# Mutating a nanobody against an MD-2-related protein

Our starting design is a 122-residue nanobody that rests its binding loops and part of its framework against strands and loops of its target, an MD-2-related lipid-recognition domain-containing protein from Obtectomera. All structures and outcomes here are computed predictions about the interface, not measurements.

Target sequence: MKPLIIFCVLSLASCISSETPAAQCVGQEFDNLQERIQITPCGKSRCKLTKGSVTTVTFKFKPKTVVKSLTNNVYADIAGLPLPFLGVTGSDACPNVKKAEDGSPAPCPLQPDQEYVYTNSFPIEAYYPQVDLRVHWALHDGKRDVICFEVPAVITPGKKKAQLN

Starting nanobody: QVQLVESGGGLVQAGASLRLSCAASGSISDDNILIKGWYRQAPGKQRELVAAIYPESGRTNYADSVKGRFTISRDRAKNMVYLQMNSLKPEDTAVYYCNFLTLIGGRYEQSWGQGTQVTVSS

Residues are numbered sequentially along each chain, not by an antibody scheme.

The binder's Y39, L101, Q110 and W112 gather around target L81. In CDR2, binder Y54, S57 and R59 meet target Y127, while Y108 in CDR3 reaches target A79, V131 and D132. This design is our first lead.

## Q110N

Problem: Binder Q110, in CDR3, touches target L81 and hydrogen-bonds to the backbone of A79. Does predicted binding rise after Q110N?

Solution: Yes, it rises. Asparagine keeps those contacts and adds a hydrogen bond to the target's I78 backbone, probably because the shorter side chain places its amide better. This mutant becomes the current lead.

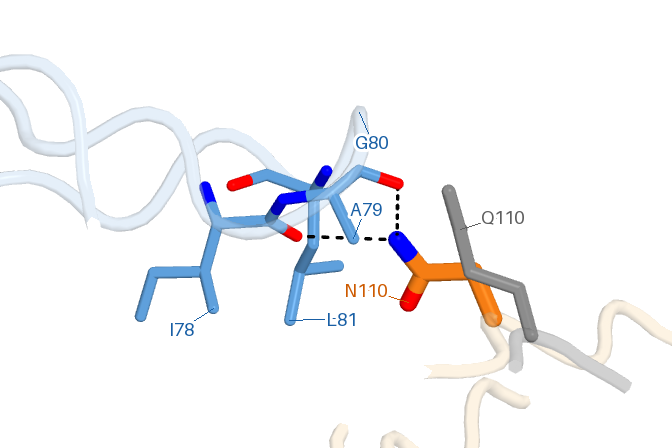
Q110N beside target I78, A79, G80 and L81, with the old side chain gray, the new one orange and target residues blue. These views use one predicted model apiece and draw its polar contacts as dashes; the text counts only contacts that most of the models share.

## Y54I, S57A and Y108F

Problem: Binder Y54 lies against target L83, Y127 and P129, and S57 touches Y127. Binder Y108 contacts target A79 and V131 and hydrogen-bonds to D132. Is a Y54I, S57A and Y108F mutant expected to keep, gain or lose binding?

Solution: It is likely to lose a great deal. No reliable bound structure emerges. Losing a ring or the hydroxyls could matter, but their effects cannot be separated.

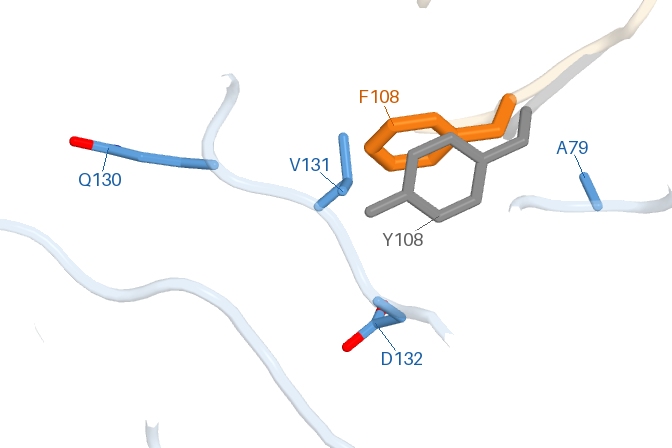
Y108F laid onto the lead's pose, near target A79, V131 and D132.

## S57M, L101V and N110L

Problem: Binder S57 touches target Y127, L101 in CDR3 meets target I78 and L81, and N110 bonds to the target backbone. If we introduce S57M, L101V and N110L, should we expect improvement?

Solution: No, expect a decline. M57 adds contact with target A126, binder L34 meets target V131, and binder E56 forms a salt bridge with target K51. However, V101 hardly reaches its partners, L110 trades hydrogen bonds for packing along target A79 to L81, and binder Y108 leaves A79. The losses apparently outweigh the gains.

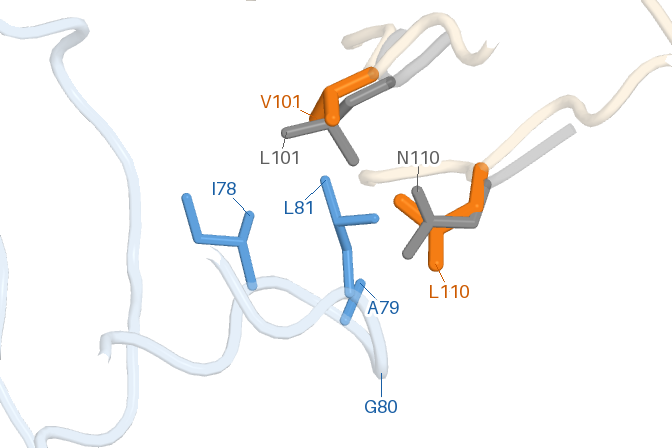
N110L and L101V beside target I78, A79, G80 and L81.

## L101F

Problem: Binder L101 nestles against the target's strand residues I78 and L81. Would L101F be a step backward?

Solution: Yes, predicted binding worsens sharply, and the nanobody cannot be placed with confidence. Phenylalanine is also hydrophobic, so the likely trouble is its bulky, rigid ring.

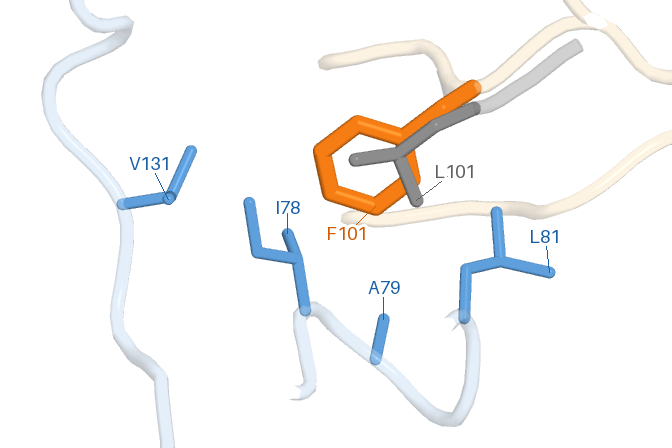
L101F with target I78, A79, L81 and V131.

## Y54M

Problem: In CDR2, binder Y54 spans target L83, Y127 and P129. Does predicted binding rise after Y54M?

Solution: No, it falls steeply. The nanobody adopts a different pose, with M54 against target L81. A flexible chain seems a poor substitute for a flat ring beside the target's tyrosine and proline.

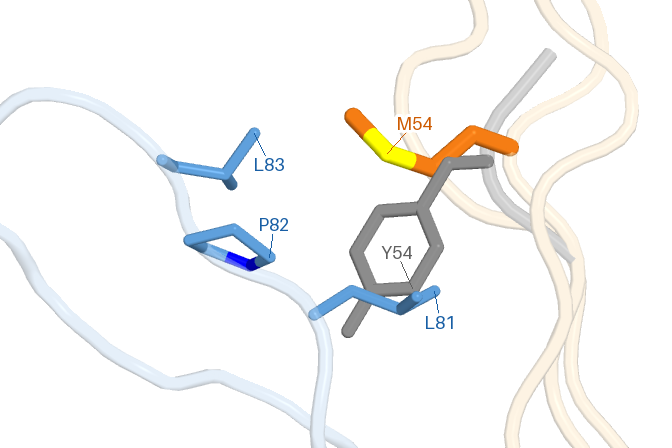
Y54M near target L81, P82 and L83, with the old binder laid onto the new pose.

## R59M

Problem: Binder R59, also in CDR2, rests on target Y127. Should R59M keep, gain or lose binding?

Solution: It is likely to keep it. M59 still touches Y127, binder N61 gains a hydrogen bond to that residue, and binder Y54 loses target L83. The positive charge appears dispensable, but the current lead stays unchanged.

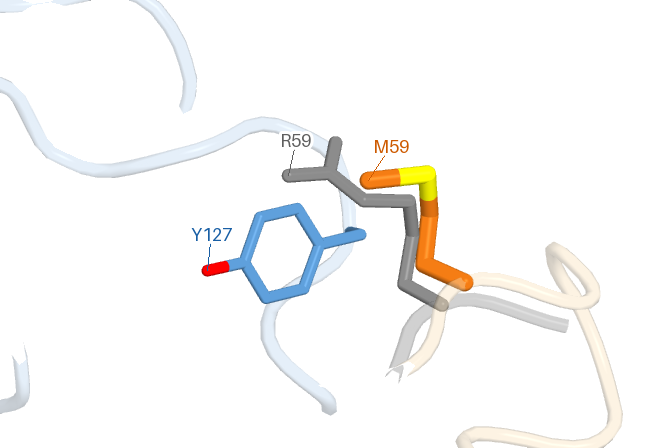
R59M beside target Y127.

## Y108W

Problem: Binder Y108 sits against target A79 and V131 and hydrogen-bonds to the backbone and side chain of D132. If we introduce Y108W, should the binder improve?

Solution: No, expect a large decline, with no dependable pose to inspect. Tryptophan is larger and lacks the hydroxyl, so it probably cannot reproduce tyrosine's fit and bonding.

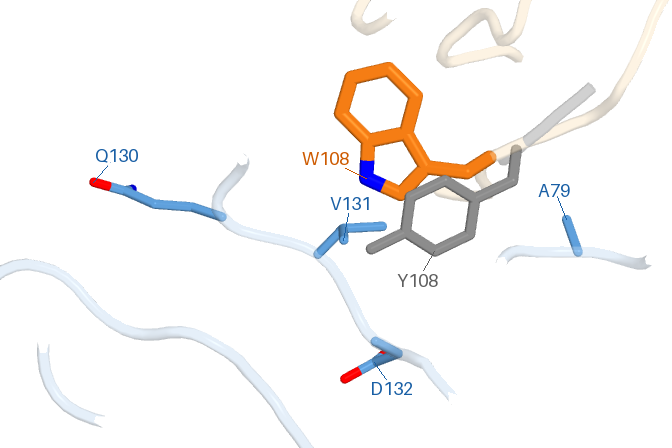
Y108W with target A79, Q130, V131 and D132.

## Y54A

Problem: The ring of binder Y54 bridges target L83 and the loop carrying Y127 and P129. Would Y54A set the design back?

Solution: Yes, modelled binding worsens. The pose changes, and A54 only grazes target L81. A methyl group is presumably too small to make that bridge.

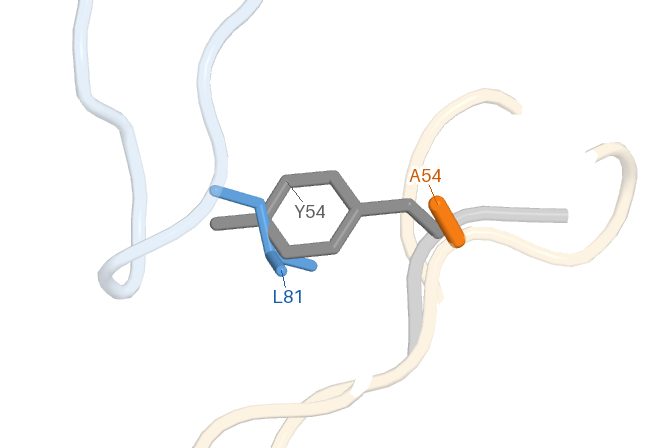
Y54A near target L81, with the old binder laid onto the new pose.

## R59Y

Problem: Binder R59 lays its long side chain against target Y127. Does computed binding rise after R59Y?

Solution: Yes, it rises. Y59 touches the same residue, so the contacts alone do not explain the gain, though ring-against-ring packing is plausible. R59Y joins Q110N in the current lead.

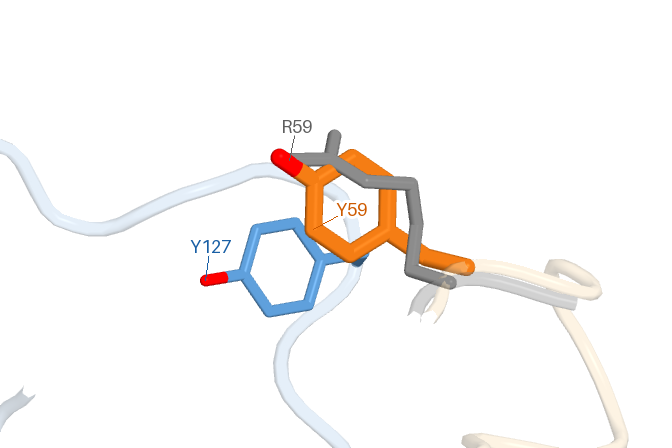
R59Y beside target Y127.

## L34G

Problem: Binder L34, in CDR1, only brushes target P129 and V131. Is L34G expected to keep, gain or lose binding?

Solution: It is likely to lose heavily. G34 still skims P129, but binder Y108 loses its contact with target A79 and its hydrogen bonds to D132. Leucine may support Y108's position, or glycine may loosen CDR1.

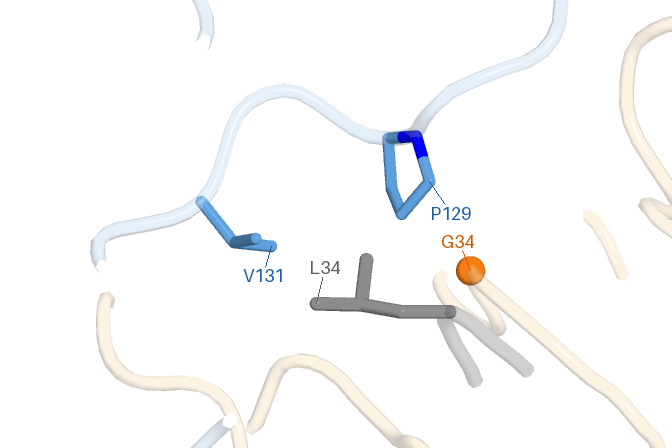
L34G near target P129 and V131.

## L34A, Y54L and Y108F

Problem: Binder L34 lies near target P129 and V131, Y54 covers target L83, Y127 and P129, and Y108 bonds to target D132. Should we expect improvement from L34A, Y54L and Y108F together?

Solution: No, expect a severe decline. The prediction gives no trustworthy pose. Trimming the leucine, replacing the ring or removing the hydroxyl could each contribute.

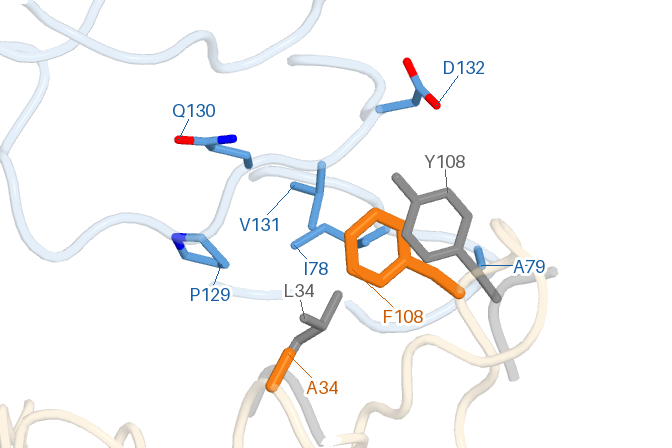
Y108F and L34A laid onto the lead's pose, near target A79, P129, V131 and D132.

## Y54F

Problem: Binder Y54 presents a hydroxyl-bearing ring to target L83, Y127 and P129. Would Y54F be a step backward?

Solution: Yes, predicted binding worsens. F54 keeps the same partners, but binder N110 loses its hydrogen bond to the target's I78 backbone. The hydroxyl has no evident bonding partner, so it may help seat the binder indirectly.

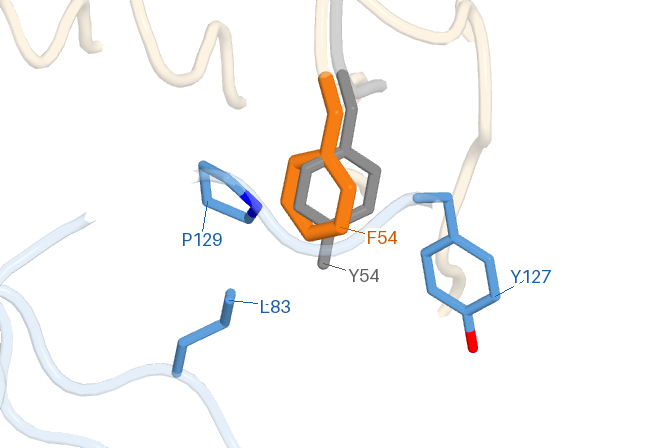
Y54F with target L83, Y127 and P129.

## I35Y, Y54W and Y59W

Problem: Binder I35, in CDR1, touches target P129, Y54 meets target L83, Y127 and P129, and Y59 leans on Y127. Does predicted binding rise after I35Y, Y54W and Y59W?

Solution: No, it plunges, and no convincing complex is found. Enlarging all three side chains may overcrowd this patch, though none can be singled out.

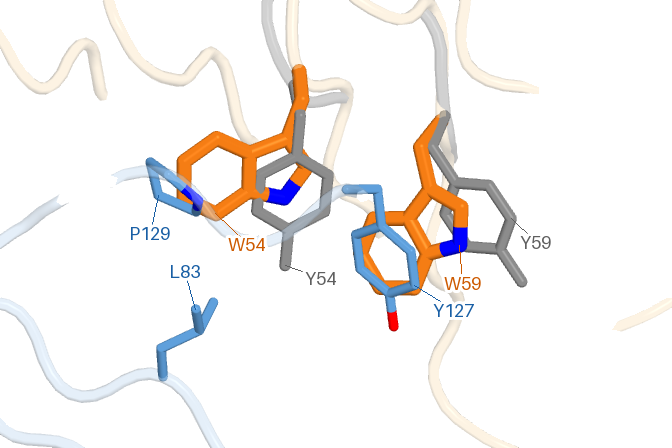
Y54W and Y59W laid onto the lead's pose, near target L83, Y127 and P129.

## Y59W

Problem: Binder Y59 rests against target Y127. Should Y59W alone keep, gain or lose binding?

Solution: It is likely to lose binding. W59 still reaches Y127, but binder I35, Y54 and L101 lose contact with target P129, Y127 and L81, respectively. The larger ring seems to nudge the rest of the interface out of place.

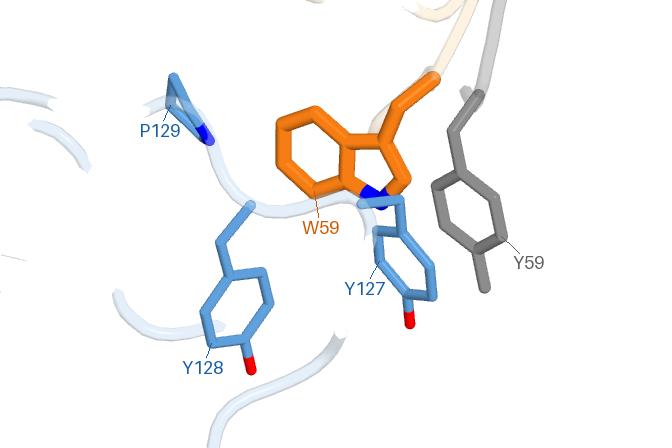
Y59W beside target Y127, Y128 and P129.

## Y54I, S57W and N99I

Problem: Binder Y54 contacts target L83, Y127 and P129, S57 shares Y127, and N99 in CDR3 touches target L81. If we introduce Y54I, S57W and N99I, should the binder improve?

Solution: No, expect a large decline. W57 adds target A126 and I99 keeps L81, but I54 retains only Y127, and binder N110 loses its bond to target I78. Losing Y54 is a plausible cause, given the single mutants there, but it is not isolated here.

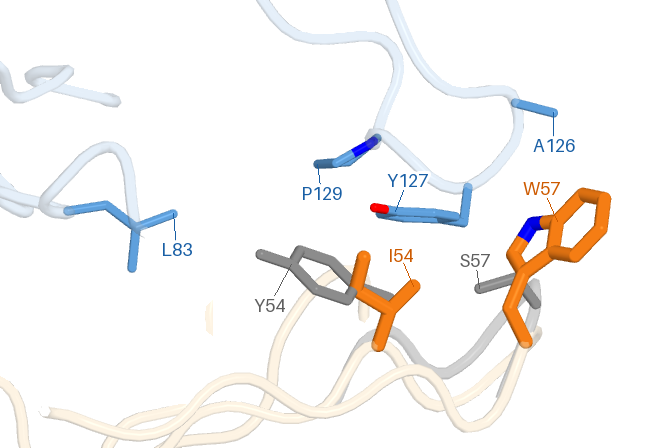
Y54I and S57W with target L83, A126, Y127 and P129.

## I35L, G105R and N110I

Problem: Binder I35 touches target P129, and G105 in CDR3 has no consistent partner. Binder N110 meets target L81 and bonds to the backbone of I78 and A79. Would I35L, G105R and N110I be a step backward?

Solution: No, they are a predicted step forward. L35 shifts to target L83, R105 makes no lasting contact, and I110 lies against target G80 and L81 without the hydrogen bonds. Better hydrophobic packing may compensate, although no single mutation can take the credit. All three enter the current lead.

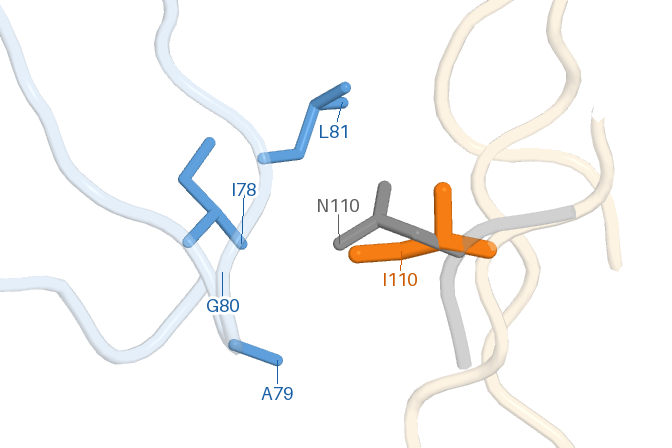
N110I beside target I78, A79, G80 and L81.

## The final design

The best design carries I35L, R59Y, G105R and Q110I relative to the start. Its predicted binding is far better, and its interface is modelled with confidence.

Final nanobody: QVQLVESGGGLVQAGASLRLSCAASGSISDDNILLKGWYRQAPGKQRELVAAIYPESGYTNYADSVKGRFTISRDRAKNMVYLQMNSLKPEDTAVYYCNFLTLIRGRYEISWGQGTQVTVSS

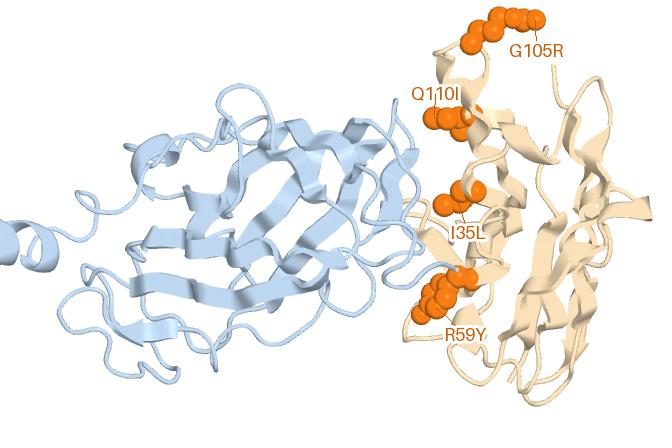
The final complex, with the target pale blue, the binder pale orange and side chains that differ from the start as orange spheres.

## What this target wants from a binder

The predictions favor a largely hydrophobic cradle around target L81, built from binder Y39, N99, L101, I110 and W112, with L35 and L49 covering target L83. Leucine suits position 101, where phenylalanine fares badly. At 110, asparagine is preferred to glutamine, and isoleucine works in the combination tried.

Around target Y127 and P129, they favor tyrosines at binder positions 54 and 59. Every mutant replacing Y54 fares worse, even with phenylalanine. Position 59 tolerates arginine or methionine, but tryptophan appears too large.

Near target V131 and D132, they favor keeping binder Y108 with its hydrogen bonds, along with L34, which seems to support it. The changes they discourage are enlarging side chains at 59, 101 or 108 beyond those of the final design, replacing Y54, and stripping back L34 just because it makes little direct contact.